# Side-chain substitutions in a nanobody against a PaaX family regulator

The target is a PaaX family transcriptional regulator from the unclassified Parcubacteria group.

Target sequence: MTKEGEKVLRKWELADYSLRKPKKWDGKWRMIIFDIPEKKRKVRKQISTLFNQAGLHRLQDSVWVYPYDCEDIIGLLKTDFGIGKDLLYVIANEIENDKHLRSEFGLLNS

Starting nanobody, numbered sequentially along the chain: QVQLQESGGGLVQAGGSLRLSCAASGTTSSYDYDGWYRQAPGKQREWVAGILSTGIKVYADFVKGRFTISRDNAKNTVFLQMNSLKPEDTAVYYCNRRKLGGGSDYNPWGKGTQVTVSS

Modelled complex:
């Protein structure tokens, strides 16, 4: 982990930082698609740990999803981990057959 | 190494349809995701739609049911069916494949295919 990556993790822990969870889901999925080069495997593992701790769900090896705003974590990844070119952040209005995802996030009755 | 080639663009009247193709060639290897993107002059490239290797389809908000992504595994080709086209859809359309461990340099962007929607 780089010194900047350690700063991000400490800031997350010490500031009681968490992704916002609004009272009502807007029905859109935030998707993070990233594929870190194999030569940066340690950085990829560090980011996966952060995503798990923040509560993101992994759809596939390089595809992660969350129902709520992720802009703060995306900003940190681009500036503090330096992986902006390896990362795609998109807001999907629809994920086909998302019932499992909605169950994972407690959104089935919303 | 995988090479992707976009085709199927053209000039079409508003309300019309086009079907874009993204043919993959080269060594077949595992992948996670194929996506369609577009870039209009003076604008940043924006995501349009994607299909995961598991078959899951995802769409950007502005698509609103007008576009459908699909894949023909026998032809190793991903399609974007674009219906009810609007002048705002005018752009160069690109496809791109992502694989864990490959990085952005694994699948460089191609030349794309021009879509022009006249009013």
């Amino acid at each position: 982990m780089t010194k900047e990556g350690e700063k991000v993790l400490r800031k997350w822990e010490l500031a009681d930082y968490s992704l916002r969870k609004p009272k009502k889901w807007d029905g859109k999925w935030r998707m993070i698609i990233f594929d870190i080069p194999e030569k940066k495997r340690k950085v990829r593992k560090q980011i996966s740990t952060l995503f798990n701790q923040a509560g993101l769900h992994r759809l596939q090896d390089s595809v992660w999803v969350y129902p709520y705003d992720c802009e703060d974590i995306i900003g940190l990844l681009k500036t503090d981990f330096g992986i902006g070119k390896d990362l795609l952040y998109v807001i999907a209005n629809e994920i086909e057959n998302d019932k499992h995802l909605r169950s994972e996030f407690g959104l089935l009755n919303s | 190494q995988v090479q992707l080639q976009e085709s199927g663009g053209g000039l079409v009247q508003a309300g019309g349809s086009l079907r874009l193709s993204c043919a993959a060639s080269g060594t077949t290897s595992s992948y996670d995701y194929d996506g369609w993107y577009r870039q209009a002059p003076g604008k940043q490239r924006e995501w349009v739609a994607g299909i995961l290797s598991t078959g899951i389809k995802v769409y950007a908000d502005f698509v609103k049911g007008r576009f459908t992504i699909s894949r023909d595994n026998a032809k190793n080709t991903v399609f974007l069916q674009m219906n009810s086209l609007k002048p705002e859809d005018t752009a160069v359309y690109y496809c791109n494949r992502r694989k864990l461990g490959g990085g952005s340099d694994y699948n460089p962007w191609g030349k794309g295919t021009q879509v022009t929607v006249s009013s």

Nothing here has been measured: all structures and effects on binding are model predictions.

## Design 1: S53H

S53H is inferior by the score to the starting nanobody, our initial reference. In CDR2, Ser53 hydrogen-bonds to Gln60 on a target strand. With histidine there, the complex cannot be modelled confidently. An imidazole ring may be too large to stand in for the small hydroxyl.

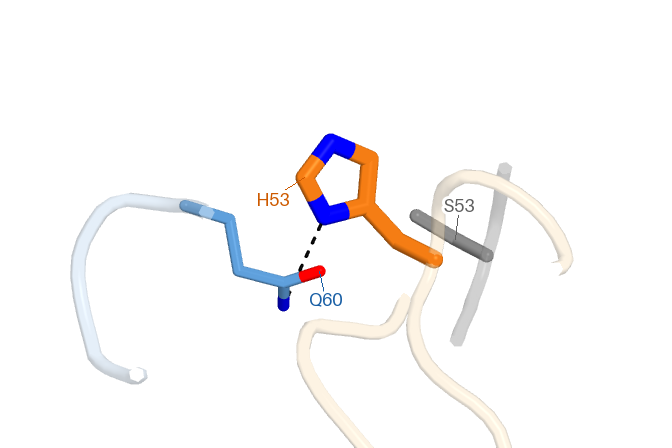
S53H near Gln60, with the old side chain in gray, the new one in orange and target residues in blue. Dashes in these pictures mark polar contacts in a single prediction; the text follows the consensus of the predictions, so the two can differ.

## Design 2: D32Q and R98Y

Together, D32Q and R98Y give an inferior score. In the reference, Asp32 of CDR1 hydrogen-bonds to target Ser62 and, through its backbone, to Gln60, while Arg98 of CDR3 forms a salt bridge with target Asp35. Tyrosine cannot supply that charge pair, but the new pose is uncertain and neither substitution can be blamed individually.

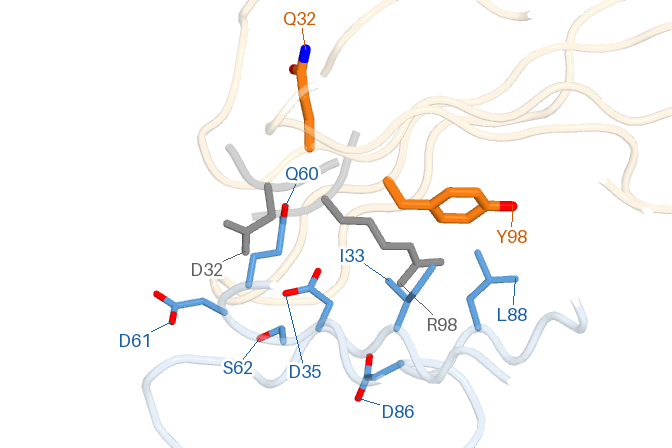
D32Q and R98Y with target residues including Asp35, Gln60, Asp61 and Ser62.

## Design 3: G101N

The score ranks G101N as inferior to the reference. Gly101 in CDR3 makes a backbone-to-backbone hydrogen bond with Glu38 in a target loop. Asparagine could in principle keep such a bond, yet no reliable pose emerges. The close approach may depend on glycine's flexibility or its lack of a side chain.

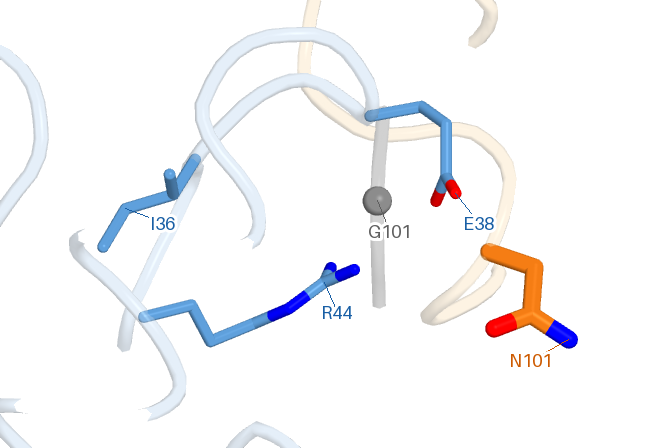
G101N beside target Ile36, Glu38 and Arg44.

## Design 4: T54R

With T54R, the design is inferior by the score. Thr54 of CDR2 rests against target Gln60 and hydrogen-bonds to it. Arginine also donates hydrogen bonds, but from the end of a much longer chain, which may fit poorly at this distance. The variant's placement is too uncertain to confirm this.

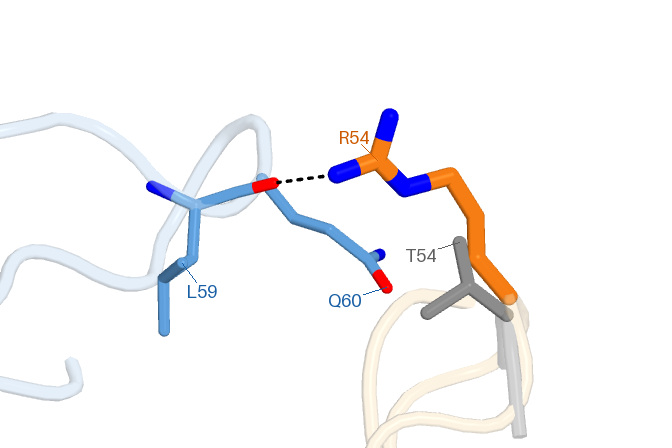
T54R near target Leu59 and Gln60.

## Design 5: D105Y

D105Y also proves inferior by the score. Asp105 lies in CDR3 and has no persistent contact with the target, yet tyrosine here leaves the binding mode unresolved. The contacts do not explain the result.

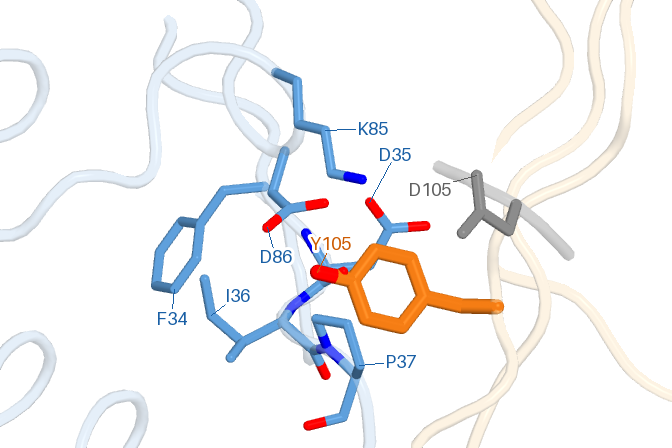
D105Y, superimposed on the earlier design's pose, near target Asp35, Pro37, Lys85 and Asp86.

## Design 6: G101F

Phenylalanine at binder position 101, G101F, scores as inferior. As with asparagine, the model no longer places the nanobody with confidence. A polar and an aromatic side chain now give the same result, suggesting that the backbone contact with target Glu38 is best served by having no side chain.

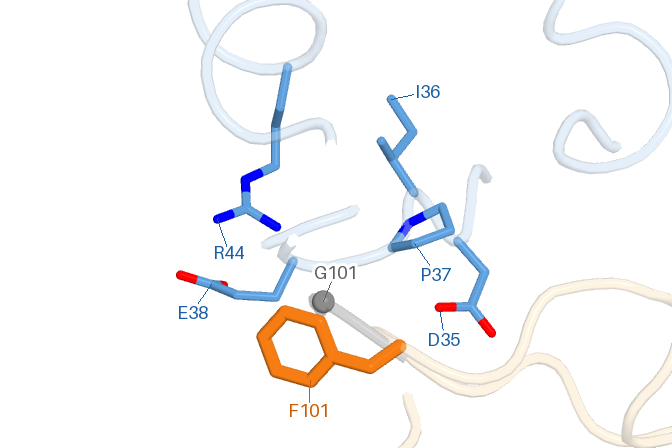
G101F beside target residues Asp35 to Glu38 and Arg44.

## Design 7: D32K

By the score, D32K is inferior to the reference. Binder Asp32 sits close to the like charge of target Asp61, so lysine could offer an attraction in place of a repulsion. However, no dependable pose results. The short aspartate's hydrogen bond to target Ser62 may matter more than its unfavorable charge.

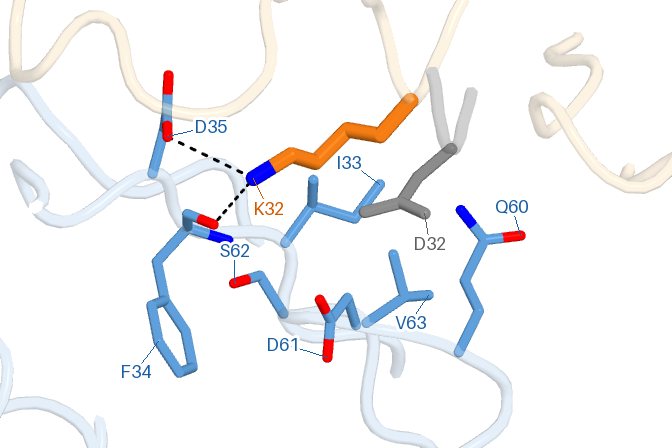
D32K with target residues including Asp35, Gln60, Asp61 and Ser62.

## Design 8: G101S and D105E

The pair G101S and D105E yields an inferior score. Both CDR3 changes are modest: serine adds a small side chain where the binder backbone meets target Glu38, and glutamate lengthens an acid that has no steady partner. The complex nevertheless becomes uncertain. This agrees with a preference for Gly101, although the two effects cannot be separated.

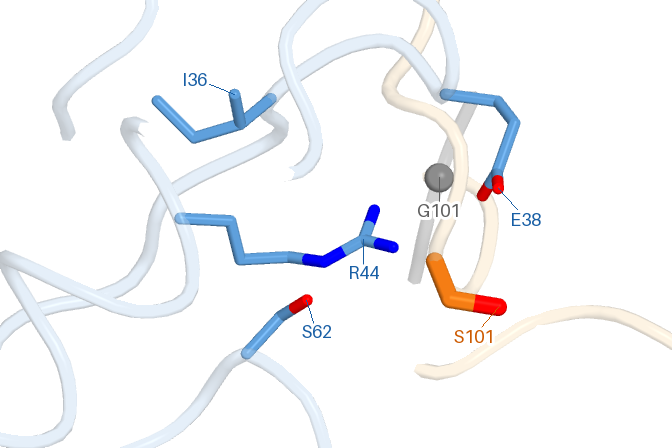
G101S near target Ile36, Glu38, Arg44 and Ser62.

## Design 9: I56R and D105S

Combining I56R with D105S is inferior by the score. Ile56 of CDR2 only grazes target Ile95 and Glu96, and binder Asp105 has no lasting contact. Arginine might pair with that glutamate, but there is no trustworthy pose to show it. These sparse contacts leave the outcome unexplained.

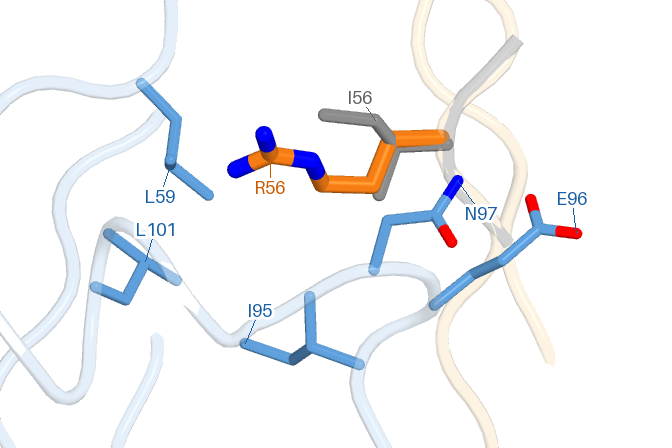
I56R near target residues including Leu59, Ile95 and Glu96.

## Design 10: K99P and G101Y

K99P with G101Y ranks as inferior on the score, and its pose is unresolved. Both CDR3 positions use their backbones in the reference, Lys99 bonding to target Asp35 and Gly101 to target Glu38. Proline restricts the backbone and lacks an amide hydrogen, while tyrosine adds bulk in place of glycine. Either could disturb the loop.

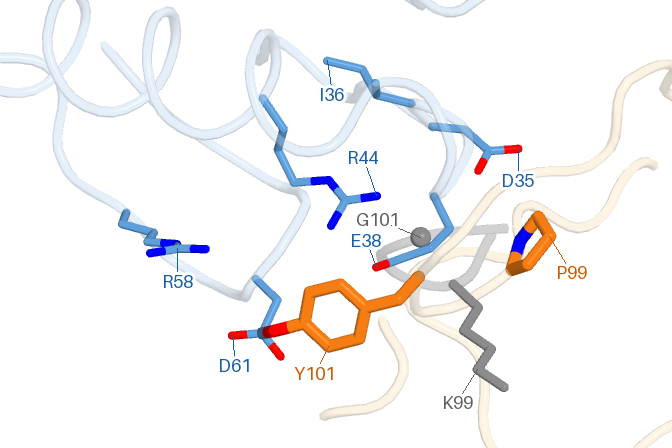
K99P and G101Y with target residues including Asp35, Glu38 and Arg44.

## Design 11: D32R

The D32R design is inferior by the score. Like lysine, arginine offers a positive charge to target Asp61 but gives no convincing complex. Every replacement for binder Asp32 so far is longer than aspartate, so a plausible reading is that the target's Gln60–Ser62 segment favors a short side chain here.

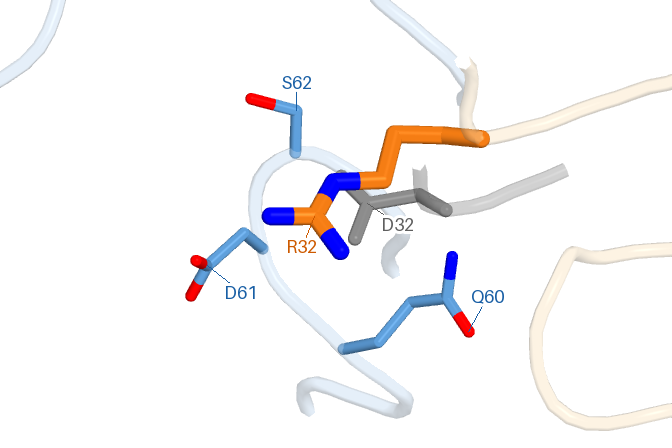
D32R beside target Gln60, Asp61 and Ser62.

## Design 12: Y59N

For Y59N, the score is inferior. Tyr59 of CDR2 pairs its backbone with those of target Asn93 and Glu94, and also lies against Glu94. Asparagine retains the backbone groups but offers much less surface. The ring may therefore help hold the pairing, though the variant's uncertain pose prevents a direct comparison.

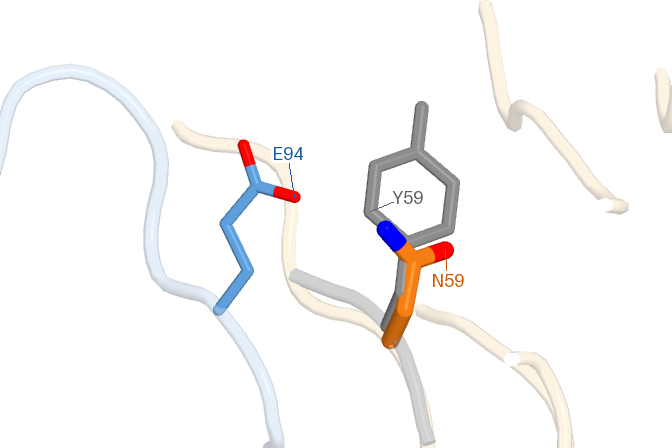
Y59N next to target Glu94.

## Design 13: L100I

L100I is about equal to the reference by the score. Leu100 of CDR3 leans on target Asp61 and Ser62, whereas isoleucine keeps only the Asp61 contact. The site appears to tolerate a differently branched hydrophobic residue of the same size. With no clear gain, the starting nanobody remains the reference.

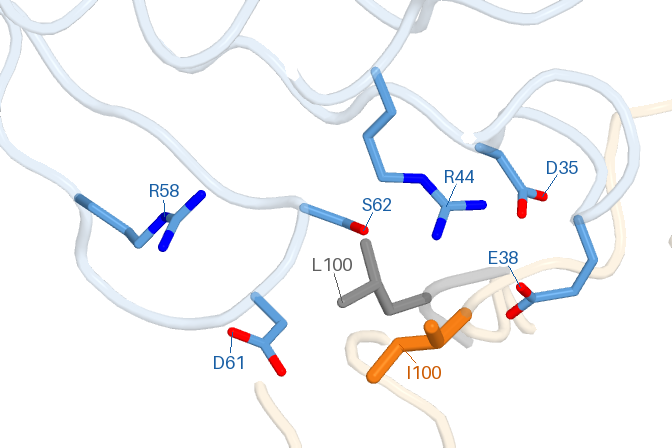
L100I among target residues including Arg44, Asp61 and Ser62.

## Design 14: L52N and V58S

L52N and V58S together score as inferior. In CDR2, Leu52 nestles against target Leu59, Gln60 and Val63, and Val58 against target Met31 and Ile95. Both substitutions bring polar groups to largely nonpolar strand surfaces, and the model cannot settle on a pose. Lost hydrophobic contact is a likely cause, but each position's share is unknown.

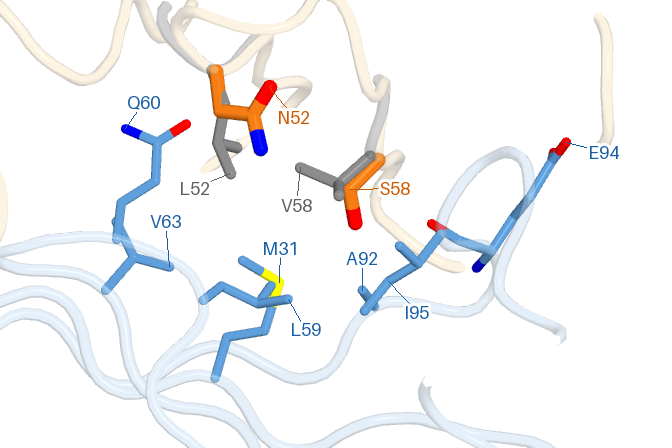
L52N and V58S, superimposed on the earlier design's pose, near target Met31, Leu59, Val63 and Ile95.

## Design 15: K57G

K57G is superior by the score and becomes the reference. Lys57 of CDR2 lies against target Glu96 and shares a backbone-to-backbone hydrogen bond with it. Glycine keeps that bond and adds another from its backbone to Glu96. Binder Ile56 and Tyr59 now both rest against this glutamate, and Tyr59 also hydrogen-bonds to it, although binder Thr54 loses its bond to target Gln60.

Removing a lysine beside an acid may seem unpromising, but the two form no salt bridge in the starting model. Its removal probably lets Glu96 settle closer to CDR2.

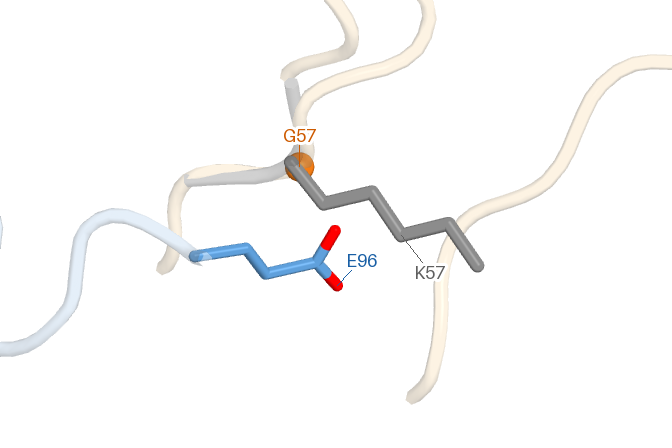
K57G beside target Glu96.

## Design 16: K99V

Adding K99V gives a superior score, and this design becomes the reference. With Gly57 in place, Lys99 of CDR3 makes only marginal contact with target Asp35, as does the valine that replaces it. The gains lie elsewhere: binder Asp32 adds hydrogen bonds to target Gln60 and the backbone of target Asp61, and binder Thr54 recovers its bond to Gln60.

Local contacts thus do not account for the result. Valine, which favors an extended backbone and keeps the amide hydrogen that proline lacks, may help position the loops.

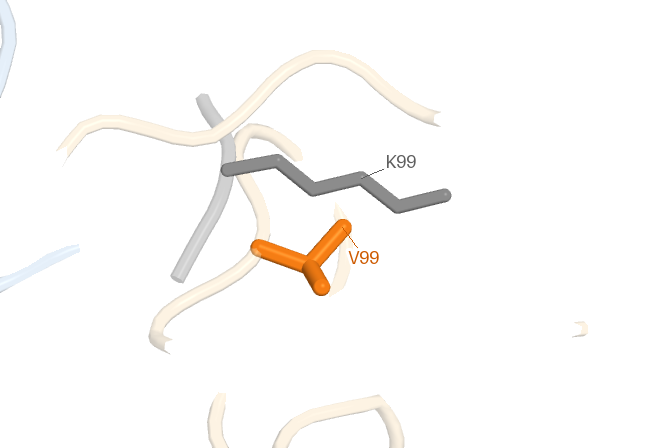
K99V, with no target residue close enough to be drawn.

## Design 17: Y31D and Y33F

Y31D and Y33F, both in CDR1, are jointly superior by the score and are carried forward. Tyr31 has no steady target contact. Asp31, by contrast, fits against target Gln60, Asp61 and Ser62, hydrogen-bonding through its backbone to Gln60 and Ser62, and through its side chain to Ser62 and the backbones of Asp61 and Ser62. Binder Tyr33 touches target Ile33 and Leu88, while Phe33, lacking the hydroxyl, touches Ile33 and Val63.

Binder Asp32 gives up its newly gained bonds and its closeness to the charge of target Asp61, so Asp31 appears to take over its role, repulsion included. Elsewhere in the binder, Ser53 adds a backbone bond to Gln60, Arg98 regains its salt bridge with Asp35, and Leu100 contacts Ser62. A short hydrogen-bond acceptor and a nonpolar ring both suit their surroundings, but neither can be credited alone.

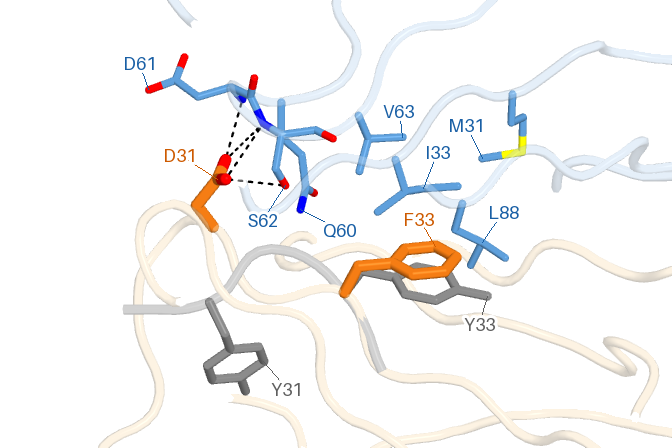
Y31D and Y33F, with the old binder superimposed on the new pose, near target Ile33, Gln60 to Val63, and Leu88.

## Design 18: Y59N

In this background, Y59N is far inferior by the score, and the reference stands. Asn59 preserves the backbone bonds to target Asn93 and Glu94, but loses tyrosine's contacts with Glu94 and Glu96 and its hydrogen bond to Glu96. A new contact between the binder's framework Asp61 and target Lys28 does not compensate. Because the backbone pairing survives, the loss points to the tyrosine side chain, in agreement with design 12.

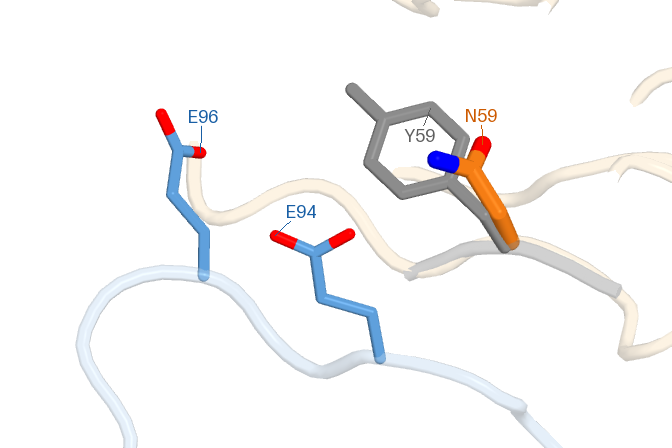
Y59N beside target Glu94 and Glu96.

## What the predictions favor

The best design overall is design 17, carrying Y31D, Y33F, K57G and K99V. It is far superior to the start by the score, and its interface is predicted with confidence.

Final sequence: QVQLQESGGGLVQAGGSLRLSCAASGTTSSDDFDGWYRQAPGKQREWVAGILSTGIGVYADFVKGRFTISRDNAKNTVFLQMNSLKPEDTAVYYCNRRVLGGGSDYNPWGKGTQVTVSS

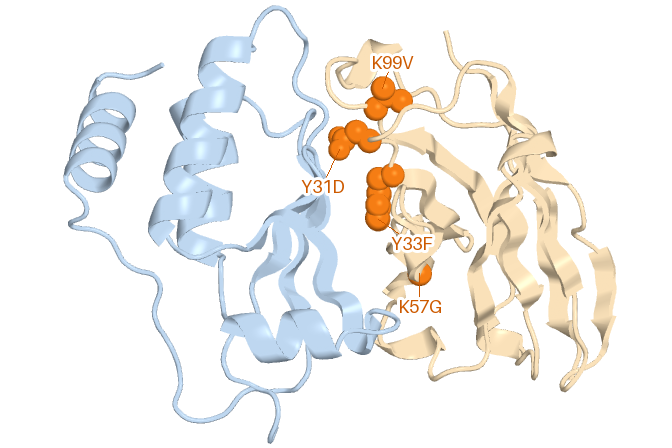
The final complex, with the target in pale blue, the binder in pale orange and side chains that differ from the start as orange spheres.

Along target residues Asn93 to Glu96, the predictions favor backbone pairing with CDR2, with glycine at binder position 57 and tyrosine at 59 to cover the two glutamates. At target Gln60 to Ser62, they favor short polar residues: the binder's Asp31, Asp32 and Ser53. Hydrogen-bond fit there seems to outweigh the nearby negative charge.

The target's strands call for hydrophobic partners. Binder Phe33 meets Ile33 and Val63, Leu52 meets Leu59 and Val63, and Val58 meets Met31 and Ile95. The framework's Tyr37 and Trp47, neither of them varied, cover target Leu88, Val90 and Ala92.

In CDR3, the favored arrangement has Arg98 paired with target Asp35, valine at 99, and an aliphatic residue at 100, where leucine reaches target Phe34, Arg44, Asp61 and Ser62. Binder Gly101 and Gly103 bond to the backbones of target Ile36 and Asp35, respectively.

The changes to avoid, as judged on the starting nanobody, are long basic residues at binder position 32, bulky ones at 53 and 54, a side chain at 101, tyrosine at 105, and making 52 and 58 polar together. In both backgrounds examined, the predictions favor keeping the ring of Tyr59.